Side-chain replacements in a nanobody designed against a Desulfobaculum TetR regulator

The binder covers a helical surface, rich in aspartate and glutamate, on a TetR family transcriptional regulator from Desulfobaculum. All structures and binding changes described here are computed, and none is measured in the laboratory.

Target sequence: MTQQKILEAAARLFSERGFASTPTSLLAREAGISEGSIYRHFSSKDEIFLHLIRDLRQELENAIDAVLEESTPLGGFGQISSILEEYSAFVRKNSRYFSLIFRDAPLRAGHGDTELQDELAAIHDYIHDCILEVLKRGADEGTIRNDIDVKTVCTMVCSLVLGMTRMRYFGYLSEDQVDPAAVRSHLELFLRPTKKW

Starting nanobody sequence: QVQLQESGGGLVQPGGSLRLSCAASGRIFSFYDMSWFRQAPGKEREFVATASGEDGSTFYADSVQGRFTVSRDNAKNTVYLQMNSLKPEDTAVYYCAIGRYYSPSGRYHYWGQGTQVTVSS

Predicted complex (target, then binder):
């Protein structure tokens, strides 16, 4: 209960003020507890931040895994489309946490925080690895074309999933500008099996 | 959610053998590495063995080369460690780790809870 109150206050304050601009005394006041109580649960503000990122990663992995199981009957391109839709919905639902992922975490990771670098890489890698598995299985099963360089296409598709979602998050791209159904149909054109001559 | 469950630890006399198993529940990709680490009391966790997901190759720490054999069963999402010719210095908690190796920290995606191996007369 107390730990969760600290994490909720941190998510709000870090997203609103930035990590560097949020002292632990402000966290304590927002959570309605003493600063000493924070340190009974977390050894540092850095540990609180890492805990937020790690929790979000676990929730994201659970969400993507559930979508992969549910979308198996749709075939390879259908599963990739489902990953894009789920990641986008997850980012919208967790927008406060994703302000940390997109803004504060990259800055802090760039200054030698190896655990944070690992957590950010793990988020990226899970989406990448899900797409790679779908492309490999789809090619083997005939639901994805088998005449592609799987590594290159995985990178392209992963970049599309991550990039479109980030653009939507920051308001650079709206659904009125790019229809989700059109994205899905063009993914199909790109990935569907081709006839052999 | 991925969870790892080690088993097969116990008490054994020097020269004896044990076989450790680690089964993963949840989504494990076939290209992930499956590895064993160990931690003796008061020491840092150290690498023991890896079964690579990419090409099936195996790698061992010098201290266990020739005595330990790692293998994996991708259909069961399980990695095994056959430990022969056990010595007192092999006494440790043994952990399995599955996933990508994260170079800056030396960490893997998923870790088990550990299983105790004790080698004493």
């Amino acid at each position: 209960m107390t730990q969760q109150k600290i994490l909720e206050a941190a998510a709000r304050l870090f997203s609103e003020r930035g990590f560097a601009s949020t002292p632990t005394s402000l966290l304590a006041r927002e959570a309605g507890i003493s600063e000493g109580s924070i340190y009974r649960h977390f050894s540092s503000k850095d540990e609180i931040f890492l805990h937020l990122i790690r929790d979000l990663r676990q929730e994201l992995e659970n969400a993507i895994d559930a979508v992969l199981e549910e979308s198996t009957p749709l075939g390879g391109f259908g599963q990739i489309s489902s990953i894009l839709e789920e990641y986008s919905a997850f980012v919208r639902k967790n927008s406060r946490y994703f302000s940390l992922i997109f803004r504060d975490a990259p800055l802090r990771a760039g200054h030698g925080d190896t655990e944070l670098q690992d957590e950010l890489a793990a988020i990226h890698d899970y989406i990448h690895d899900c797409i790679l598995e779908v492309l490999k299985r789809g090619a083997d099963e005939g639901t994805i074309r088998n005449d592609i360089d799987v590594k290159t296409v995985c990178t392209m598709v992963c970049s599309l999933v991550l990039g479109m979602t980030r653009m939507r998050y920051f308001g650079y791209l709206s659904e009125d500008q790019v229809d989700p159904a059109a994205v899905r149909s063009h993914l199909e054109l790109f990935l569907r099996p081709t006839k052999k001559w | 959610q991925v969870q790892l469950q080690e088993s097969g630890g116990g008490l054994v006399q020097p020269g004896g053998s044990l076989r450790l198993s680690c089964a993963a529940s949840g989504r494990i990709f076939s290209f992930y590495d499956m590895s064993w680490f160990r931690q003796a009391p008061g020491k840092e966790r150290e690498f023991v063995a890896t079964a690579s997901g990419e090409d099936g190759s195996t790698f061992y720490a010098d201290s266990v080369q020739g005595r330990f054999t790692v293998s994996r069963d991708n259909a069961k999402n399980t990695v095994y460690l056959q430990m022969n010719s056990l010595k007192p210095e092999d006494t440790a908690v043994y952990y399995c780790a599955i996933g990508r190796y994260y170079s800056p920290s030396g960490r893997y995606h998923y870790w088990g809870q550990g299983t105790q191996v004790t080698v004493s007369s």

Residues are numbered sequentially along each chain, without an antibody numbering scheme. Every replacement is in the binder, and each candidate is built from and compared with the best design so far, called the reference.

The first candidate carries H109Y in CDR3, where histidine rests against target A122. The binder bearing H109Y is predicted to stick about as well as the reference, which stays unchanged. Tyrosine keeps that contact and adds a hydrogen bond to target D125, without evident net benefit.

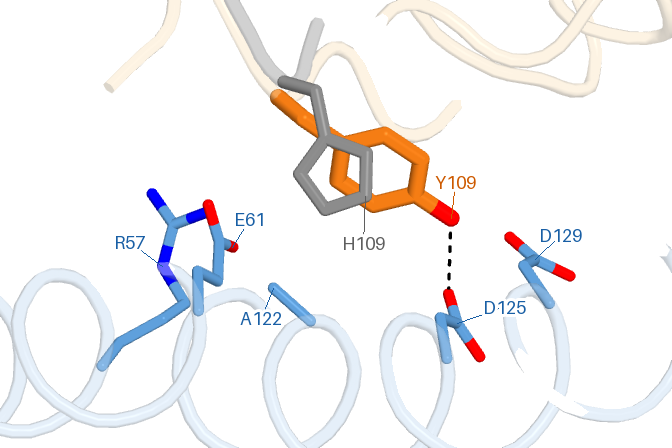
H109Y is shown with the old side chain in gray, the new one in orange, and target residues, including A122 and D125, in blue. These views use one predicted model apiece and draw its polar contacts as dashes; the text counts only contacts that most of the models share.

R107M replaces a CDR3 arginine that pairs with target E115 but lies near the positively charged target R54. The replacement pushes predicted binding upward and is carried forward. Methionine lies against target D118 and E119, and relief from charge repulsion probably outweighs the lost salt bridge.

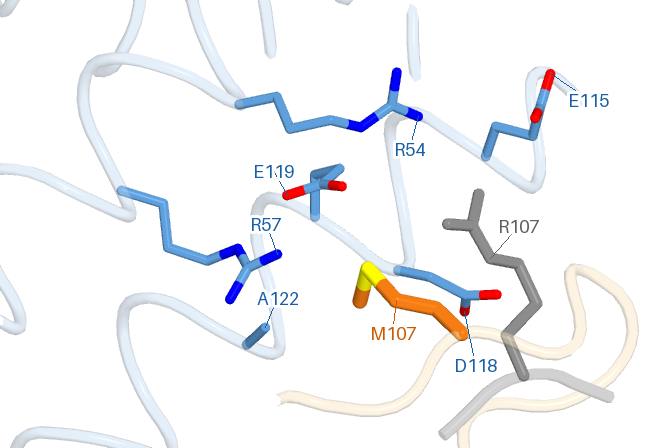
R107M is shown with target R54, E115, D118 and E119.

Y102K replaces a CDR3 tyrosine that covers target D118, A121 and A122 and hydrogen-bonds to target D125. It is predicted to be detrimental to binding and is dropped. Lysine finds no steady partner, suggesting that positive charge cannot substitute for the ring's fit against the helix.

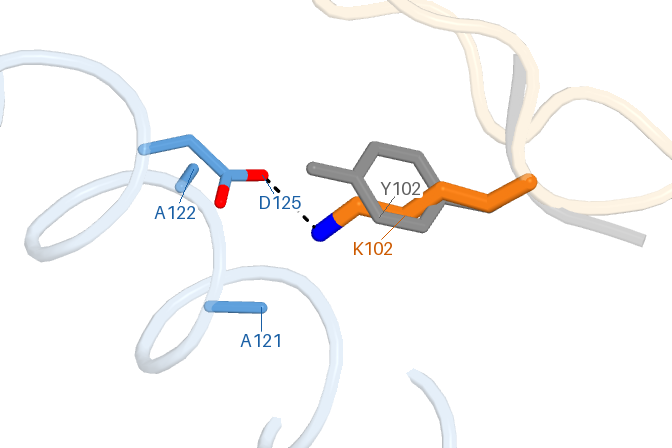
Y102K is shown near target A121, A122 and D125, with the old binder laid onto the new pose.

S103R and S105K change CDR3 serines together: S103 grazes target D118, while S105 hydrogen-bonds to it and touches target E115. With both, the modelled complex seems more loosely bound, and the reference stands. No reliable binding arrangement emerges. Long side chains may crowd the loop, but neither replacement can be singled out.

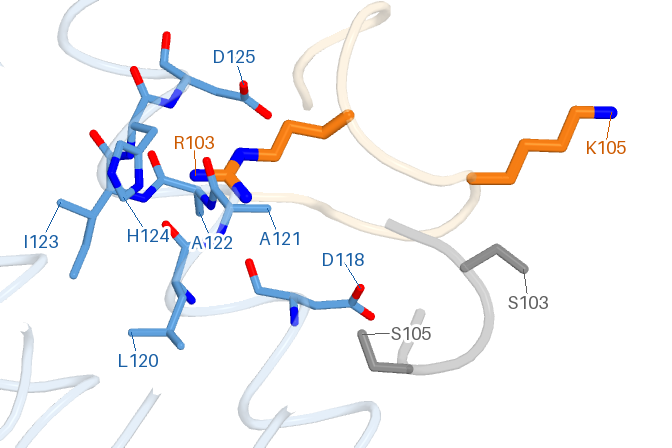
S103R and S105K are laid onto the earlier pose near target D118, A121, A122 and D125.

Y32R alters a CDR1 tyrosine that lies against target D129 and hydrogen-bonds to it. This candidate is predicted to stick less well than the reference and is set aside. Arginine forms a salt bridge to target D129, but the binder shifts and its R100 loses that same partner, so the arginines may compete.

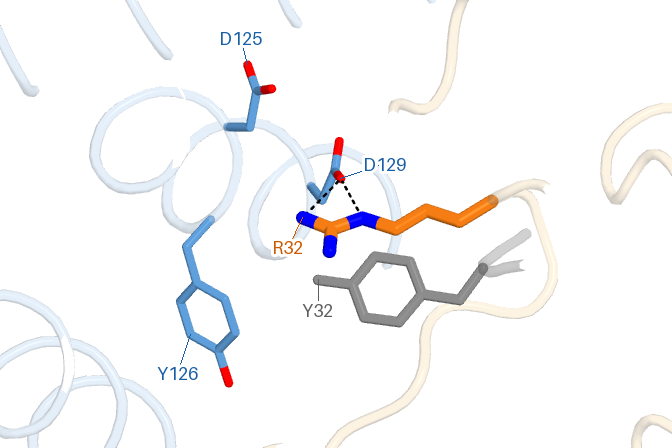
Y32R is shown with target D125, Y126 and D129.

R27V accompanies Y102F. In CDR1, R27 pairs with target D65 and E69, touches target L68 and lies near the like-charged target R137; binder Y102 hydrogen-bonds to target D125. The pair pushes predicted binding sharply downward and is discarded. The binder's placement becomes uncertain, and lost polar bonds at either position could be responsible.

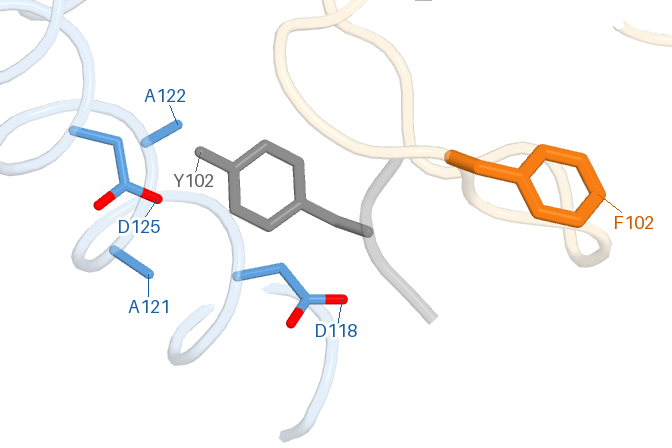
Y102F is laid onto the earlier pose beside target D118, A121, A122 and D125.

F29S removes a CDR1 ring that sits against target D129, C130 and E133. Applied to this binder, it is predicted to be highly detrimental and is not kept. No dependable pose results. A small polar serine plausibly supplies too little nonpolar surface to seat the loop.

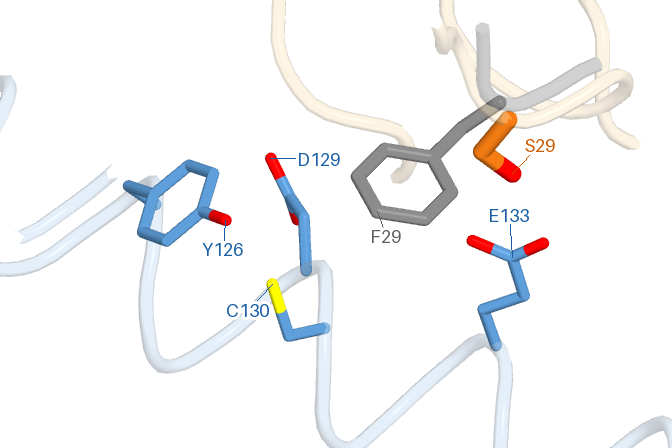
F29S is shown with target Y126, D129, C130 and E133.

S105H changes the serine that touches target E115 and hydrogen-bonds to target D118. With S105H, the computed complex seems looser, so serine stays. Histidine only brushes target D118, and binder Y102 loses its packing against target D118 and A122. The larger side chain may displace the loop.

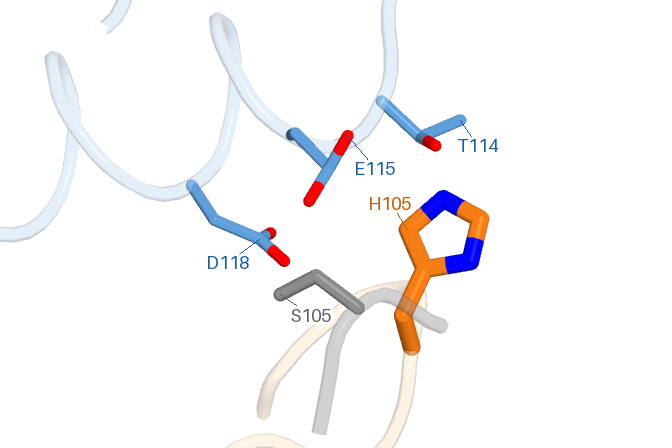
S105H is shown with target T114, E115 and D118.

Y32F removes the hydroxyl from the tyrosine bonded to target D129. The binder bearing Y32F is predicted to stick far worse than the reference and is dropped. It cannot be placed with confidence. Because the ring is preserved, the result points to the hydroxyl's hydrogen bond as an important anchor.

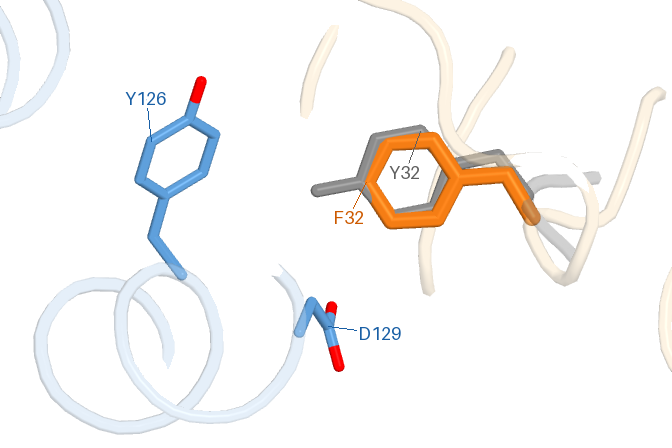
Y32F is shown with target Y126 and D129.

H109F replaces a histidine that, in this reference, only skims target R57, E61, A122 and Y126. It pushes predicted binding steeply downward, and histidine remains. The pose is unresolved, and such light original contacts do not explain so large a loss.

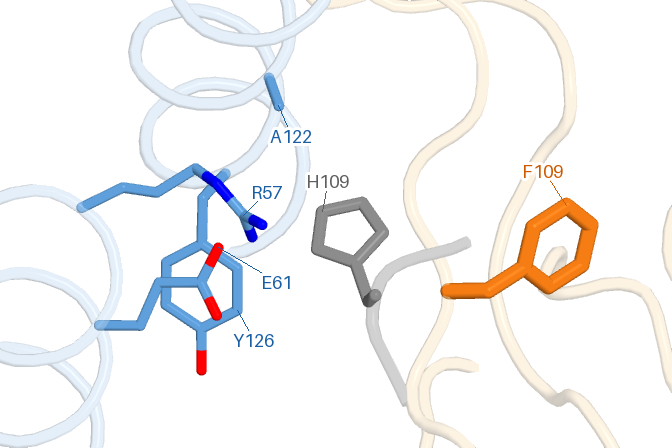
H109F is laid onto the earlier pose among target R57, E61, A122 and Y126.

F29V puts a compact, branched side chain in place of the ring against target D129, C130 and E133. It is predicted to be highly beneficial for binding and joins R107M in the reference. Valine touches target Y126, D129 and E133. Nearby, binder R27 gains a hydrogen bond to target Y126 and a salt bridge to target E133, which also bonds to the backbone of binder S30. Valine probably lets CDR1 settle closer than phenylalanine does, while keeping nonpolar contact that serine cannot provide.

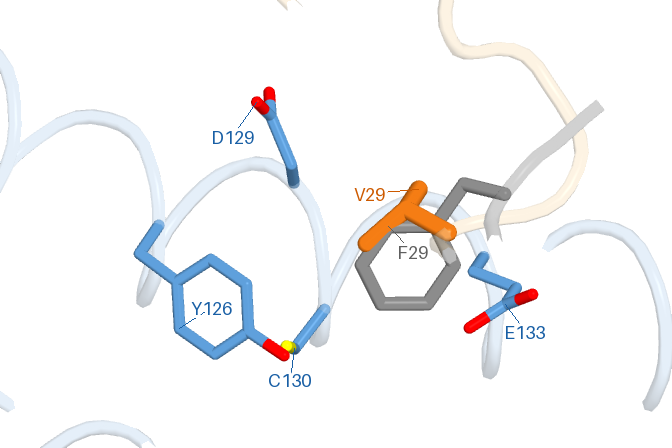
F29V is shown with target Y126, D129, C130 and E133.

H109Y is tried on this new reference, where histidine hydrogen-bonds to target E61 and touches target Y126. The modelled complex now seems far more loosely bound, and the candidate is set aside. Tyrosine instead meets target A122 and bonds to the backbone of target D118, while binder R100 and Y102 lose packing contacts. It appears to intrude on its CDR3 neighbours.

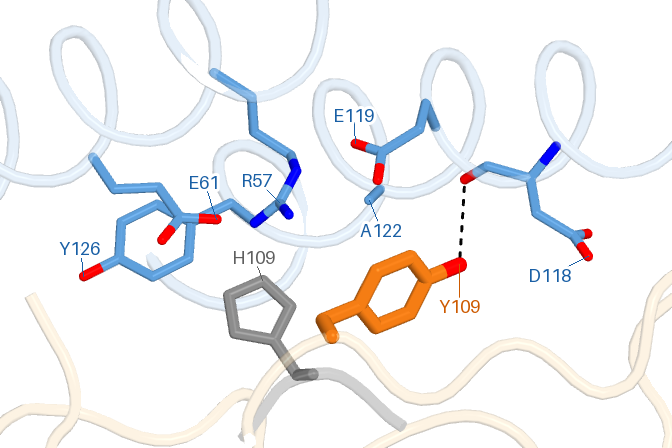
H109Y is shown with target E61, D118, A122 and Y126.

R100K is combined with the reversion M107R. In CDR3, R100 bridges target D125 and D129, and binder M107 lies against target D118 and E119. This binder is predicted to stick far worse than the reference and is not retained. K100 pairs only with target D129, binder R107 takes up target D125, and binder Y102 loses packing and its hydrogen bond. These losses may matter, but this candidate cannot apportion them between the replacements.

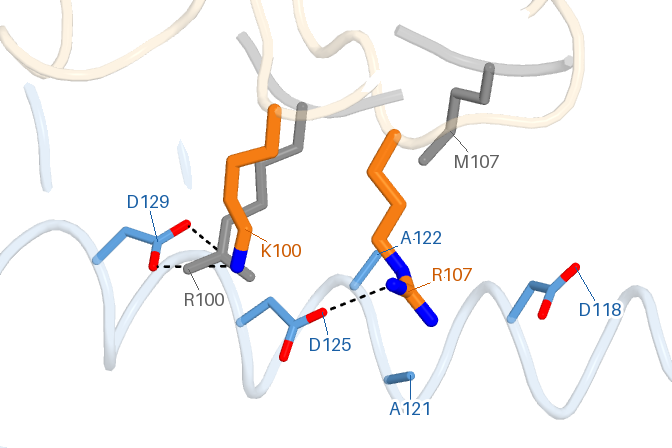
R100K and M107R are shown near target A122, D125 and D129, with the old binder laid onto the new pose.

S30G is paired with Y110Q. In CDR1, S30 hydrogen-bonds to target E133 through both backbone and side chain; in CDR3, Y110 only grazes target E61 and Y126. Together they push predicted binding far downward, and neither is kept. No trustworthy placement is found. Glycine lacks the hydroxyl and may loosen the loop, but its effect cannot be separated from that of Y110Q.

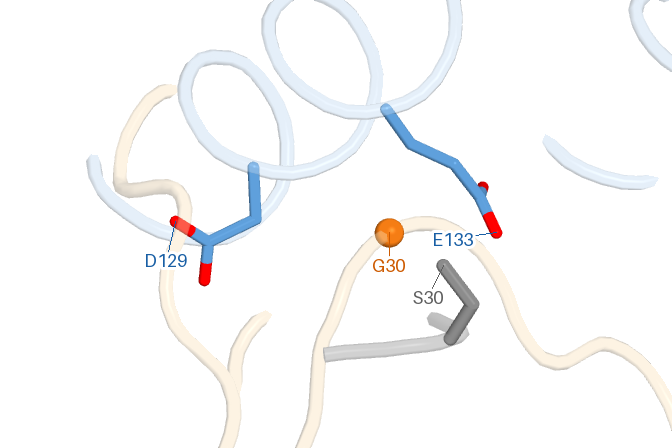
S30G is laid onto the earlier pose beside target D129 and E133.

R100K alone changes just the arginine spanning target D125 and D129. It is predicted to be strongly detrimental, leaving the reference unchanged. Lysine holds only target D129, and binder H109 loses its packing against target E61. Lacking arginine's broad, forked head, lysine probably leaves target D125 insufficiently paired.

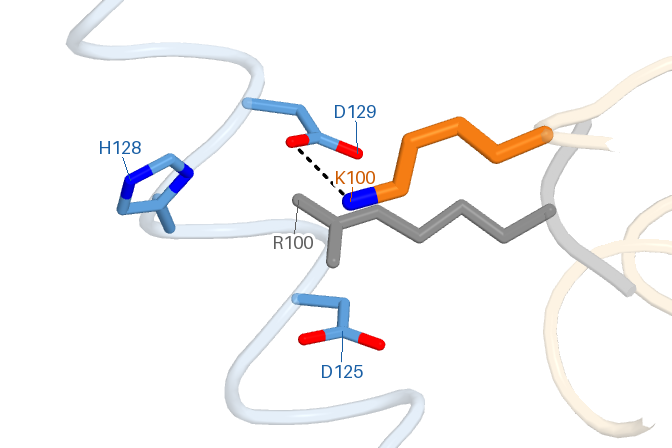
R100K is shown with target D125, H128 and D129.

R100K and H109Y are next made together, changing the arginine at target D125 and D129 and the histidine at target E61 and Y126. With both, the modelled complex seems more tightly bound, and this candidate becomes the reference. K100 pairs with target D129, while Y109 rests on target A122, hydrogen-bonds to target D125 and makes a backbone hydrogen bond with target R57. Binder Q1 gains bonds to target E61 and N62, although binder Y102 loses packing and its bond to target D125. Each replacement alone fares far worse on the same reference, so the gain depends on both. Lysine may free room at target D125 that tyrosine then fills.

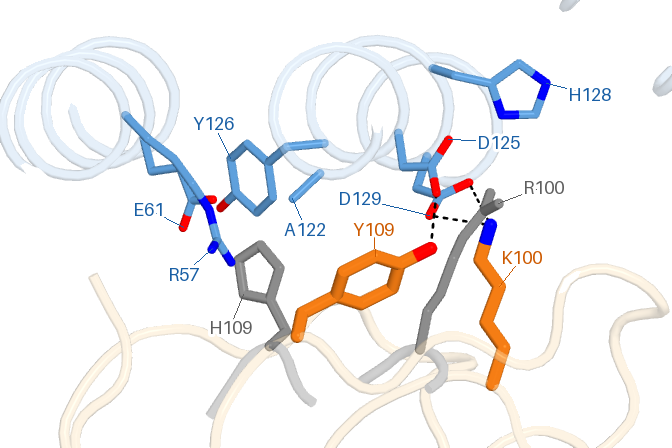
R100K and H109Y are shown with target R57, E61, A122, D125 and D129.

S30K and Y109R replace the serine bonded to target E133 and the tyrosine that meets target R57, A122 and D125. The binder bearing both is predicted to stick far worse than the reference and is dropped. Its position on the target is uncertain. Added positive charge apparently does not make up for the original hydrogen bonds and fit, though either replacement could be responsible.

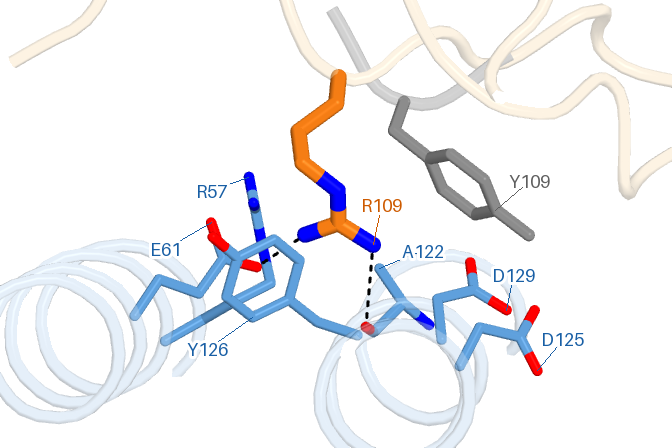
Y109R is shown with target R57, E61, A122 and D125.

R27N comes with E54Q. Binder R27 pairs with target D65 and E133 and hydrogen-bonds to target Y126, while binder E54, in CDR2, pairs with target K136. The replacements push predicted binding sharply downward, and the reference stands. The complex has no reliable arrangement. Neutral amides cannot form those salt bridges, a likely cause, although each position's share is unknown.

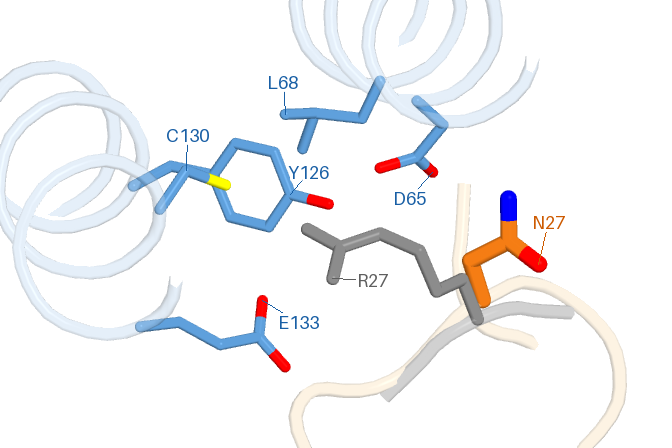
R27N is laid onto the earlier pose near target D65, Y126 and E133.

The best design overall carries F29V, R100K, R107M and H109Y. It is predicted to bind far better than the starting nanobody, and its interface is modelled with confidence.

Final nanobody sequence: QVQLQESGGGLVQPGGSLRLSCAASGRIVSFYDMSWFRQAPGKEREFVATASGEDGSTFYADSVQGRFTVSRDNAKNTVYLQMNSLKPEDTAVYYCAIGKYYSPSGMYYYWGQGTQVTVSS

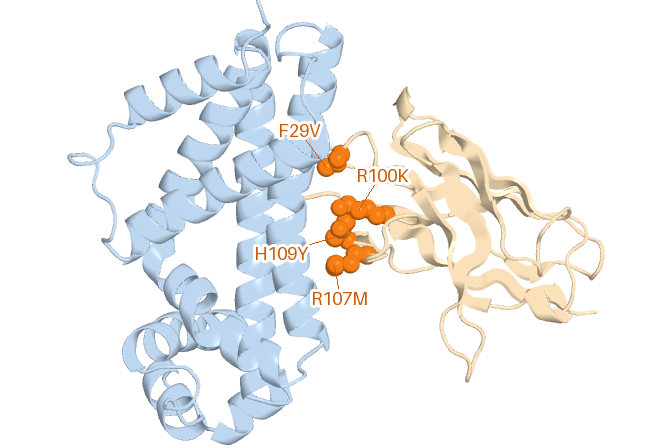
The final complex is shown with the target in pale blue, the binder in pale orange, and the side chains that differ from the start as orange spheres.

On this acidic surface, the predictions favor well-placed hydrogen bonds and salt bridges supported by side chains of fitting size. In CDR1, they favor a compact nonpolar valine at 29 against target Y126, D129 and E133, and a tyrosine at 32 whose hydroxyl reaches target D129. They also support keeping binder R27 for target D65 and E133, binder S30 for target E133 and binder E54 for target K136, although these are changed only in paired replacements.

In CDR3, the predictions favor uncharged methionine over arginine at 107, near target R54, and treating positions 100 and 109 as a unit. Lysine with tyrosine, sharing target D129 and D125 between them, does best, followed by arginine with histidine. The predictions argue against serine at 29, phenylalanine at 32 or 109, and bulkier residues at 105. They also discourage adding positive charge merely because the target is acidic: every candidate that does so is predicted to bind less well.